# Fitting an antibody to a Myb-like domain

The starting design is an antibody Fv, a paired VH and VL, that lies across the helices of a Myb-like domain-containing protein from Alphaproteobacteria.

Target: MRSRYGKWSEEELKQLAAIVAAGYTPFRAAAKFKRSIESCRSQARKMGVPFENLQTKRRNILAKCAAAEKALAR

Starting design: VH: QVQLKQSGPGLVQPGGSLSITCTVSGFYLFVVEVHWVRQSPGKGLEWLGVIKSDGNTAYNTPFTSRLSINKDNSKSQVFFKMNSLQSNDTAIYYCARLGYGIYPALEYWGQGTLVTVSA VL: DIQMTQSPVILSVSPGERVSFSCRASQSISDKLHWYQQRTNGSPRLLIKYASILESGIPSRFSGSGSGTDFTLSINSVESEDIADYYCQQDYSSPWTFGAGTKLELK

In silico complex, binder last:
Amino acid sequence: MRSRYGKWSEEELKQLAAIVAAGYTPFRAAAKFKRSIESCRSQARKMGVPFENLQTKRRNILAKCAAAEKALAR
Amino acid sequence: QVQLKQSGPGLVQPGGSLSITCTVSGFYLFVVEVHWVRQSPGKGLEWLGVIKSDGNTAYNTPFTSRLSINKDNSKSQVFFKMNSLQSNDTAIYYCARLGYGIYPALEYWGQGTLVTVSA
Amino acid sequence: DIQMTQSPVILSVSPGERVSFSCRASQSISDKLHWYQQRTNGSPRLLIKYASILESGIPSRFSGSGSGTDFTLSINSVESEDIADYYCQQDYSSPWTFGAGTKLELK
């Protein structure tokens, strides 16, 4: 119960990893775990599954949109 | 920094067994999966199998009877074992980490382990 | 199994030229196509994932396009460090499969 500013339990770490994999924001993770946004970011980084930053998300979306537009123009 | 380091090269007699240890750092094995791929002159790059974050495995069909992948999450080690090697099993064997997020791909690769099967 | 066919076997170009690598899947693989570079004595290095997404740390001269069965990797201005073998790989269905590769060499 006291995990909000203590050690992360293995179950919490699995849930954090799942949140990152689903593409959710660190704000969503902070709300779920009752921990700071930076605590969630830092822990995800430590586990090797860092949250994707907004600039990278936008770049990836634009890359997929450009590819779709090129395919349609054929 | 994500790294996958593989145990060194092996010389195996026909019919023998191969064991490779992939030691990882910069990530936890209980949250991501590790794949194995080999590269040979005859068949090029060939996917062998995976150990998933939960410990479940899947193997490419030709290898199901002679391949075993295991891990120890606390030691950050993945263990690759293949039995009944023949000369066409001579290859460089790689471990590789699957990425996370909505666009996963094999992002990080070990340095490779050359395995030679000689008569 | 899904076969991945790469062409040509060898590309010879001059520095600064644009080059394109072709990869064709034996059936639709949607956008589940990834490109790797392998330098002599090196491990595969992920360049492009999901047909068009540039992997972090990869120079912007690399780009990818295509979906379904026909995919292209492009280098818009080849550099000497790009001398390598290039492979496509699908993960649409098990078993995951790779193309036979295209060798890039400089004239």
């Amino acid at each position: 119960m006291r995990s909000r500013y203590g050690k992360w339990s293995e179950e919490e770490l699995k849930q954090l990893a799942a949140i990152v994999a689903a593409g959710y924001t660190p704000f969503r993770a902070a709300a779920k775990f009752k921990r700071s946004i930076e605590s969630c970011r830092s822990q995800a980084r430590k586990m090797g599954v860092p949250f994707e930053n907004l600039q990278t998300k936008r770049r990836n979306i634009l890359a997929k949109c450009a590819a779709a537009e090129k395919a349609l123009a054929r | 920094q994500v790294q996958l380091k593989q145990s060194g090269p092996g010389l195996v007699q026909p019919g023998g067994s191969l064991s490779i240890t992939c030691t990882v750092s910069g990530f936890y094995l209980f949250v991501v999966e590790v794949h194995w791929v080999r590269q040979s002159p005859g068949k090029g790059l060939e996917w062998l199998g995976v150990i998933k974050s939960d410990g479940n495995t899947a193997y490419n069909t030709p290898f199901t009877s002679r391949l075993s992948i295991n891990k120890d999450n606390s030691k950050s080690q993945v263990f690759f074992k293949m039995n009944s090697l023949q000369s066409n099993d001579t290859a460089i064997y790689y471990c590789a980490r699957l990425g996370y997020g909505i666009y996963p791909a094999l992002e990080y690769w070990g340095q490779g382990t050359l395995v030679t099967v000689s008569a | 199994d899904i076969q991945m066919t790469q062409s040509p076997v060898i590309l010879s170009v001059s520095p600064g030229e644009r080059v394109s690598f072709s990869c064709r899947a034996s059936q639709s693989i949607s956008d589940k196509l990834h490109w790797y570079q392998q330098r002599t004595n090196g491990s595969p290095r992920l360049l492009i994932k999901y047909a068009s997404i540039l992997e972090s740390g990869i120079p912007s001269r690399f780009s990818g396009s295509g979906s379904g069965t026909d995919f292209t990797l492009s280098i818009n201005s080849v550099e000497s460090e790009d001398i390598a073998d290039y492979y496509c790989q699908q993960d649409y269905s098990s078993p995951w499969t790779f193309g036979a590769g295209t060798k890039l060499e400089l004239k």

Numbering runs sequentially along each chain, without an antibody numbering scheme. Every structure and outcome here is a computational prediction, unconfirmed by experiment.

In CDR-H1, VH Tyr28 rests on target Leu13 and Met47 and shares a backbone hydrogen bond with Met47. VH Phe30 covers target Glu10, Leu13 and Lys14, and VH Val31 meets target Ala17. In CDR-H3, VH Arg97 hydrogen-bonds to the backbone of target Gly48, while VH Tyr100 lies against target Val20, Val49 and Pro50.

The light chain gathers around target Lys64. VL Asp31 forms a salt bridge with it, the backbone of VL Tyr50 hydrogen-bonds to it, and VL Ile53 leans on both it and target Asn60.

Each round applies one or more substitutions to the running best and compares the result with it.

## The heavy-chain loops and their light-chain partners

Problem: Round 1 pairs VH p.Tyr100Phe with VL p.Asp31Pro. Besides its packing, the tyrosine hydrogen-bonds to the backbone of target Pro50, and the aspartate pairs with target Lys64. Would dropping this variant from the panel mean missing a better binder?

Solution: No, drop it; predicted binding declines steeply, and no reliable pose emerges. Losing the hydroxyl or the negative charge could each be costly, but their effects cannot be separated here.

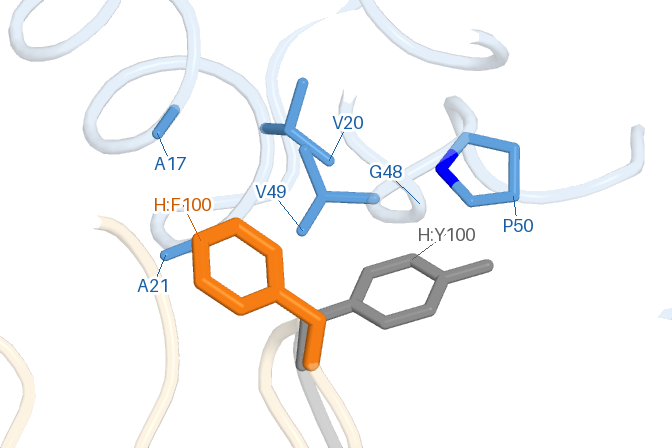
VH p.Tyr100Phe near target Val20, Val49 and Pro50, with the old side chain in gray, the new one in orange and target residues in blue. The close-ups each come from a single predicted structure, whose polar contacts are dashed; the text counts only contacts that most of the models share.

Problem: Round 2 combines VH p.Phe27Tyr, p.Phe30Thr and p.Val31Gly with VL p.Ile53Leu. VH Phe27 grazes target Met47 and Gly48, VH Phe30 and Val31 cover the helix from target Glu10 to Ala17, and VL Ile53 meets target Asn60 and Lys64. Is binding diminished in this variant?

Solution: Yes, it is predicted to be greatly diminished, with no dependable placement on the target. Shrinking two neighboring hydrophobic side chains may leave the helix poorly covered, though the other substitutions could contribute.

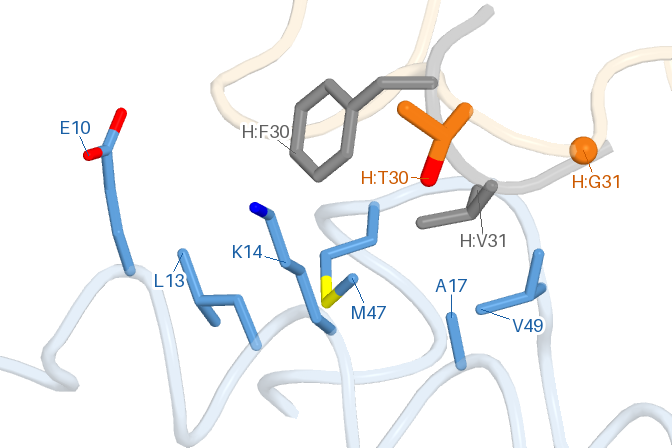
VH p.Phe30Thr and p.Val31Gly beside target Glu10, Leu13, Lys14 and Ala17.

Problem: Round 3 brings VH p.Tyr28Ser and p.Tyr103Phe together with VL p.Ser52Asn and p.Ile53Val. VH Tyr28 sits on target Leu13 and Met47. VL Ile53 rests on target Asn60 and Lys64, which VH Tyr103 skims, and VL Ser52 brushes target Ala63, Lys64 and Ala67. Would this variant hurt the binder's grip?

Solution: Yes, it would sharply weaken modelled binding, and the pose becomes uncertain. Serine and valine both offer less packing surface than the residues they replace, a plausible cost at two separate patches.

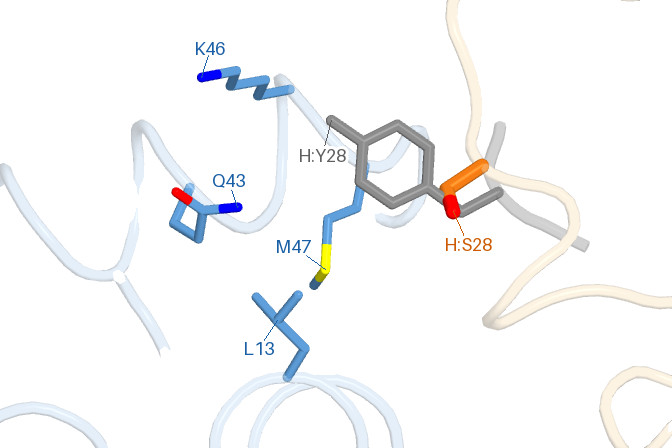
VH p.Tyr28Ser beside target Leu13, Lys46 and Met47.

Problem: Round 4 tests VH p.Phe30Leu alone, where the ring covers target Glu10, Leu13 and Lys14. Suppose someone swaps it in. Is that an upgrade for binding?

Solution: Yes, a predicted upgrade, and it becomes the running best. Leucine keeps the same partners, while VH Tyr28 gains packing on target Lys46 and VH Val31 on target Met47. A smaller side chain that is still hydrophobic probably lets the whole loop settle closer.

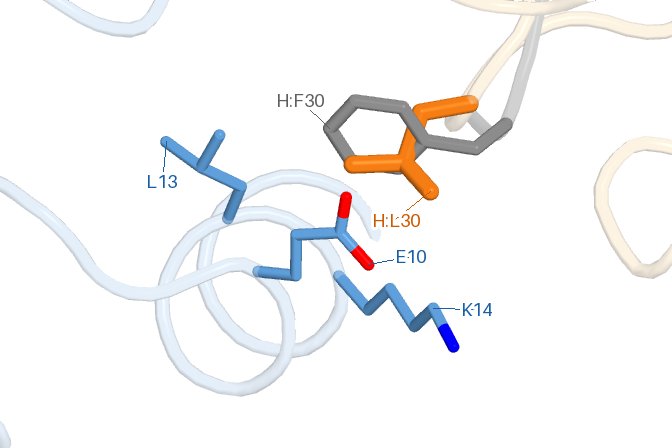
VH p.Phe30Leu against target Glu10, Leu13 and Lys14.

## Around target Lys64 and Met47

Problem: Round 5 makes VH p.Tyr103Asp, replacing a tyrosine that now lies against target Lys64. Would leaving it off the panel mean overlooking a better binder?

Solution: No; computed binding falls a long way, and the complex has no trustworthy pose. An acid near a lysine sounds attractive, but Lys64 already has VL Asp31 as a partner. The ring may be more useful, sheltering the lysine's carbon chain or supporting CDR-H3.

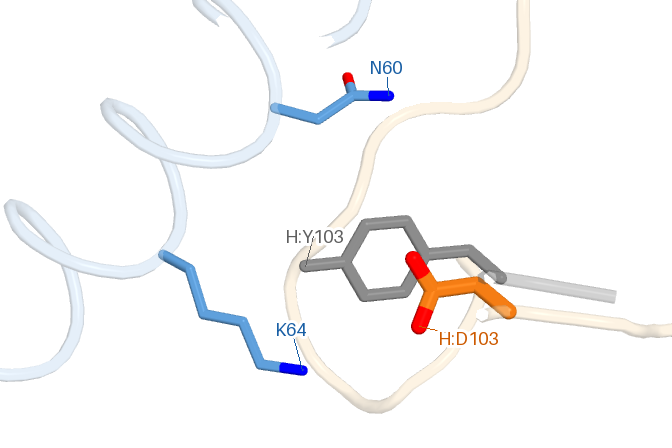
VH p.Tyr103Asp near target Asn60 and Lys64.

Problem: Round 6 joins VH p.Tyr28Leu to VL p.Ile53Glu. The tyrosine spans target Leu13, Lys46 and Met47, and the isoleucine rests on target Asn60 and Lys64. Does this pair diminish binding?

Solution: Yes, severely in the prediction, which settles on no convincing pose. Leucine has less reach than tyrosine, and glutamate puts charge where a hydrophobic side chain fits. Either could be responsible.

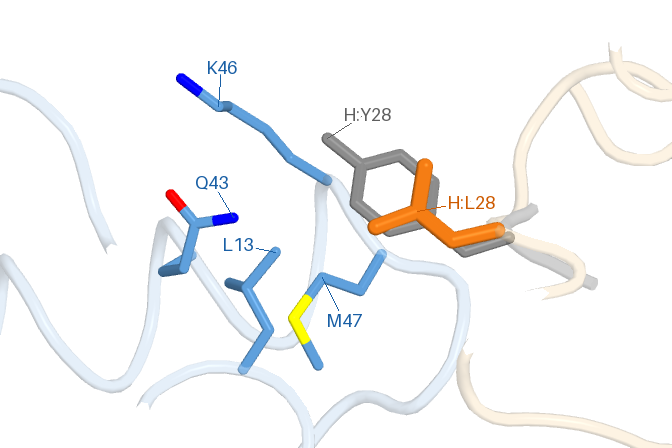
VH p.Tyr28Leu near target Leu13, Gln43, Lys46 and Met47.

## CDR-H3 and the patch around target Ala21

Problem: Round 7 introduces VH p.Tyr100His and VL p.Ala51Val. In the running best, the tyrosine contacts target Ala17, Val20, Ala21 and Val49 and hydrogen-bonds to the Ala17 backbone. The VL alanine has no steady contact. Would these substitutions loosen the grip?

Solution: No, they are expected to improve it, and both join the running best. Histidine preserves the packing and the hydrogen bond, VL Val51 grazes target Ala67, and VL Ser52 now presses on target Ala63. The gain could come from the smaller ring, a closer CDR-L2, or both.

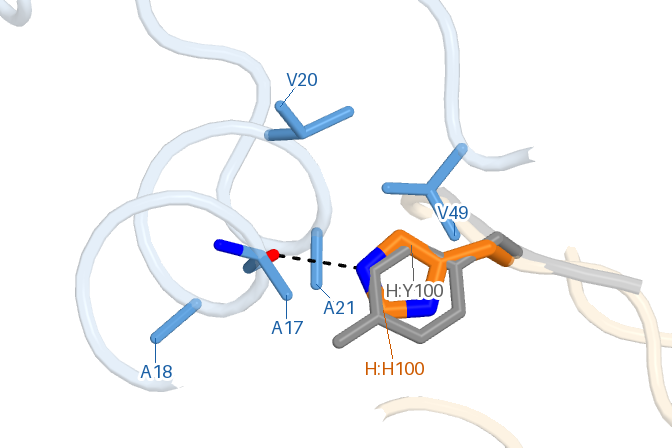
VH p.Tyr100His among target Ala17, Val20, Ala21 and Val49.

Problem: Round 8 combines VH p.Leu30Phe, p.His100Phe and p.Glu107Asp with VL p.Val51Thr. The leucine covers target Glu10, Leu13 and Lys14, and the histidine holds the Ala17 patch. The glutamate has no steady contact, and the valine just reaches target Ala67. Is swapping these in an upgrade?

Solution: No, a large predicted downgrade. Both phenylalanines keep the packing partners, but the hydrogen bond to target Ala17 disappears. VL Thr51 and Ser52 lose their contacts, and VH Asp107 makes no steady one. Undoing round 4's substitution probably explains part of the drop.

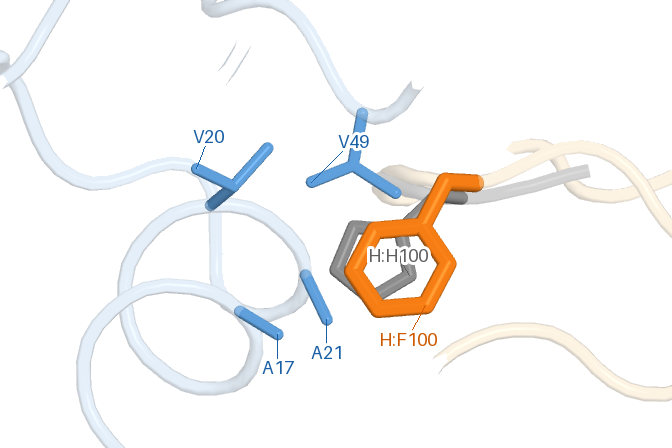
VH p.His100Phe among target Ala17, Val20, Ala21 and Val49.

Problem: Round 9 makes VH p.Glu33Asn and p.His100Val with VL p.Tyr92Leu and p.Trp96Phe. Of the old residues, only the histidine steadily engages the target, at Ala17, Val20, Ala21 and Val49. Would dropping this variant mean missing a better binder?

Solution: Yes, keep it; it is predicted to bind better, and all four substitutions enter the running best. VH Val100 rests on just target Ala21 and Val49, so the Ala17 hydrogen bond appears dispensable. VH Phe27 now packs against target Gly48, while VL Ser52 loses its packing on target Ala63. The other new residues have no steady target contact, and the contacts do not reveal which substitution helps.

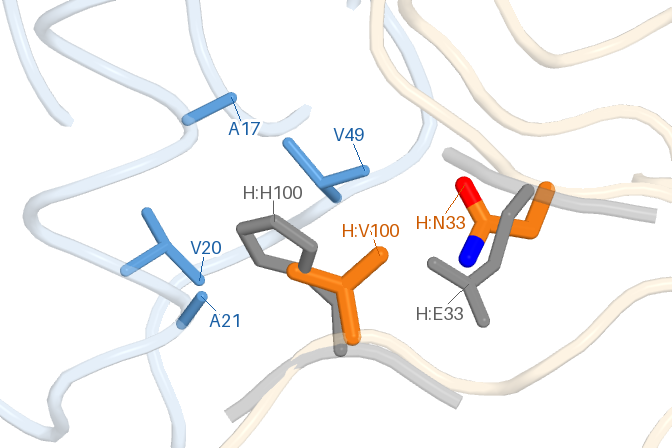
VH p.His100Val and p.Glu33Asn, shown with target Ala17, Val20, Ala21 and Val49.

Problem: Round 10 tries VH p.Gly101Lys, where glycine lightly touches target Val20 and Ala21. Is binding diminished?

Solution: Yes, modelled binding is much diminished. Lysine only brushes target Ala21 and Glu52, forming no salt bridge, although VH Ile102 gains a backbone hydrogen bond with target Ala21. The loop may need glycine's flexibility or small size more than that extra bond.

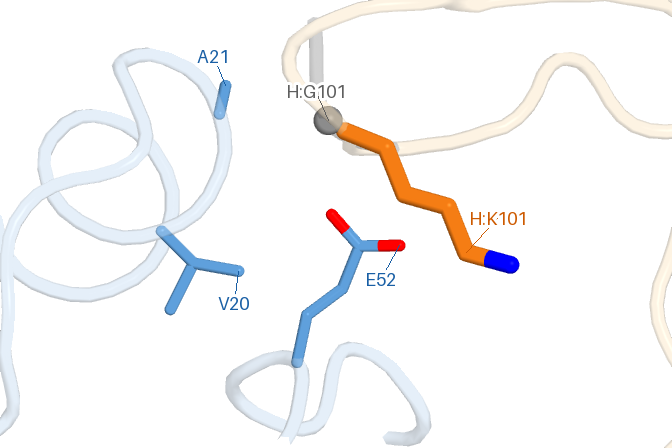
VH p.Gly101Lys near target Val20, Ala21 and Glu52.

## The loop at target Gly48 and its neighbors

Problem: Round 11 makes VH p.Phe27Asp, p.Tyr28Met, p.Val100Tyr and p.Tyr103Trp. In order, the old residues meet target Gly48; Leu13, Lys46 and Met47; Ala21 and Val49; and, faintly, Asn60 and Lys64. Would this set hurt the grip?

Solution: Yes, predicted binding weakens drastically, leaving no credible pose. CDR-H1 loses aromatic rings while CDR-H3 gains bulk, and either could disturb the fit.

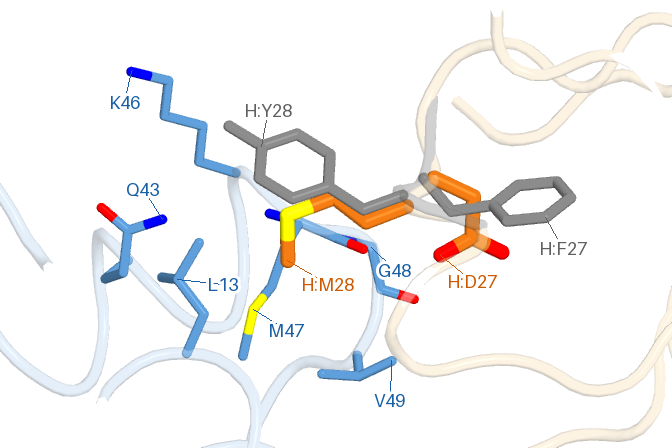
VH p.Tyr28Met and p.Phe27Asp near target Leu13, Lys46, Met47 and Gly48, with the variant laid onto the earlier design's pose.

Problem: Round 12 is VH p.Gly26Val, at a glycine that skims target Lys46, Met47 and Gly48. Suppose it goes in. Is that an upgrade?

Solution: No, a major downgrade in computed binding. Valine still grazes Met47 and Gly48 but no longer Lys46, too small a change to explain the result. Glycine may permit a backbone turn that a branched side chain resists.

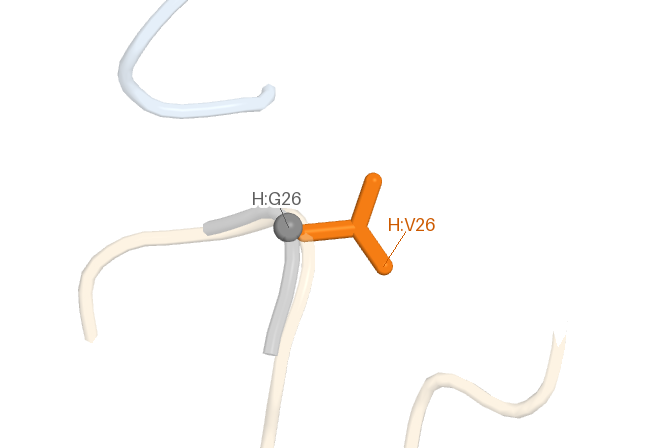
VH p.Gly26Val, with no target residue close enough to be drawn.

Problem: Round 13 combines VH p.Val31Tyr, p.Arg97Thr and p.Gly101Tyr with VL p.Ile53Asn. The valine nestles among target Ala17, Met47 and Val49, and the arginine bonds to the target Gly48 backbone. The glycine skims target Val20 and Ala21, and the isoleucine meets target Asn60 and Lys64. Would discarding this variant cost us a better binder?

Solution: No, let it go; predicted binding declines heavily, with no secure pose. The tyrosines may crowd tight spaces, threonine probably cannot reach Gly48, and asparagine gives up hydrophobic surface. No single cause can be assigned.

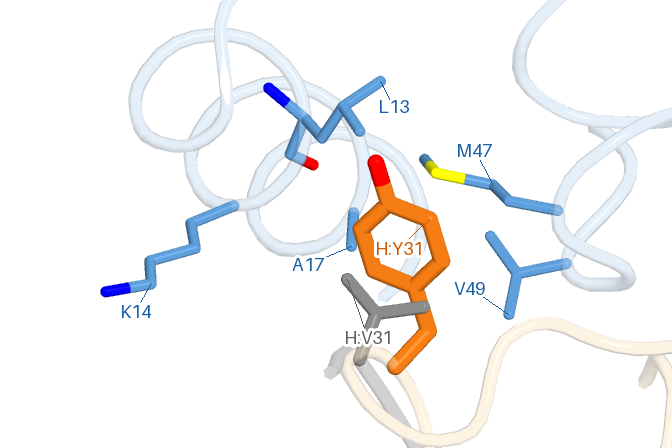
VH p.Val31Tyr near target Ala17, Met47 and Val49, with the variant laid onto the earlier design's pose.

Problem: Round 14 tests VH p.Tyr28Leu by itself. The tyrosine covers target Leu13, Lys46 and Met47 and shares a backbone hydrogen bond with Met47. Does the substitution diminish binding?

Solution: Yes, the prediction is weaker. Leucine keeps the bond and the packing on Met47 but loses Leu13 and Lys46. The ring's breadth seems to matter, since it bridges two target helices.

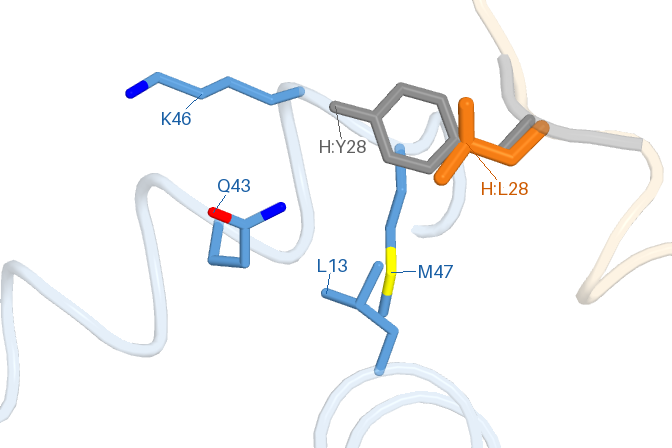
VH p.Tyr28Leu beside target Leu13, Lys46 and Met47.

## Across both chains

Problem: Round 15 makes VH p.Arg97Asn, p.Val100Phe and p.Tyr103Leu with VL p.Leu54Lys. The arginine bonds to target Gly48, and the valine rests on target Ala21 and Val49. The tyrosine brushes target Asn60 and Lys64, and the leucine grazes target Arg59. Would the grip suffer?

Solution: Yes, it is expected to weaken greatly, and no firm pose is found. Asparagine lacks arginine's reach, and the new lysine may repel Arg59, but neither idea is tested alone.

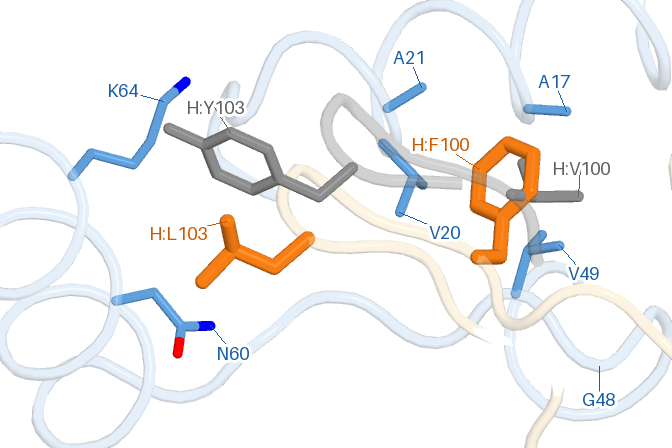
VH p.Val100Phe and p.Tyr103Leu with target Ala21, Val49, Asn60 and Lys64.

Problem: Round 16 combines VH p.Leu30Phe, p.Asn33Asp and p.Val34Ile with VL p.Asp31Ser. The leucine covers target Glu10, Leu13 and Lys14, and the VL aspartate pairs with target Lys64. The other two have no steady contact. Would swapping these in be an upgrade?

Solution: No, a steep predicted downgrade, without a reliable pose. Restoring the bulkier ring and removing the salt bridge's acid are both plausible causes.

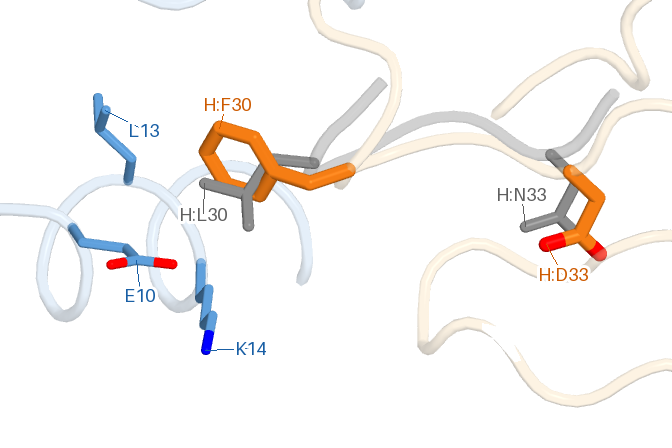
VH p.Leu30Phe and p.Asn33Asp, shown with target Glu10, Leu13 and Lys14.

## The assembled interface

The overall best is the round 9 design, with a confidently modelled interface and far better predicted binding than the start. It carries VH p.Phe30Leu, p.Glu33Asn and p.Tyr100Val, plus VL p.Ala51Val, p.Tyr92Leu and p.Trp96Phe.

Final design: VH: QVQLKQSGPGLVQPGGSLSITCTVSGFYLLVVNVHWVRQSPGKGLEWLGVIKSDGNTAYNTPFTSRLSINKDNSKSQVFFKMNSLQSNDTAIYYCARLGVGIYPALEYWGQGTLVTVSA VL: DIQMTQSPVILSVSPGERVSFSCRASQSISDKLHWYQQRTNGSPRLLIKYVSILESGIPSRFSGSGSGTDFTLSINSVESEDIADYYCQQDLSSPFTFGAGTKLELK

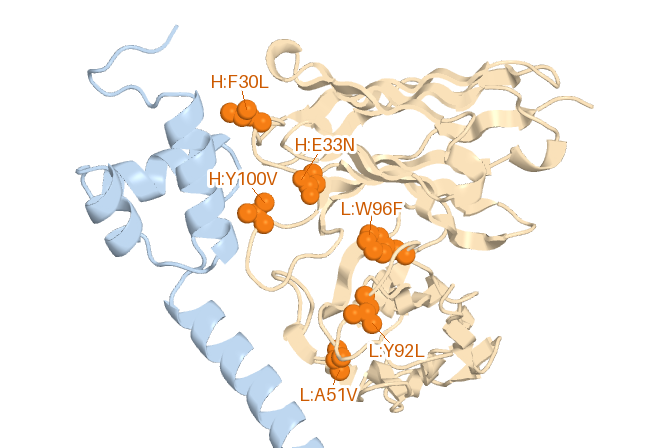
The whole final complex, with the target in pale blue, the binder in pale orange and side chains that differ from the start as orange spheres.

## What this target wants

The predictions favor close hydrophobic packing by CDR-H1. Single substitutions support leucine over phenylalanine at VH 30, against target Glu10, Leu13 and Lys14, and tyrosine over leucine at VH 28, across target Leu13, Lys46 and Met47. VH Phe27 and the compact Val31 complete the patch.

In CDR-H3, the favored design keeps the long VH Arg97 reaching to the target Gly48 backbone. Side chains smaller than tyrosine at VH 100 accompany gains near target Ala21 and Val49, though always alongside other changes.

At target Lys64, the predictions favor retaining the VL Asp31 salt bridge, the VL Tyr50 backbone bond and hydrophobic VL Ile53, with VL Ser52 hydrogen-bonding to the target Ala63 backbone. That support rests on the modelled contacts and on combined substitutions.

The clearest things to avoid are bulk in place of VH Gly26 or Gly101 and an acid in place of VH Tyr103. These residues touch the target only lightly in the final design, yet each brings a large predicted loss when replaced alone.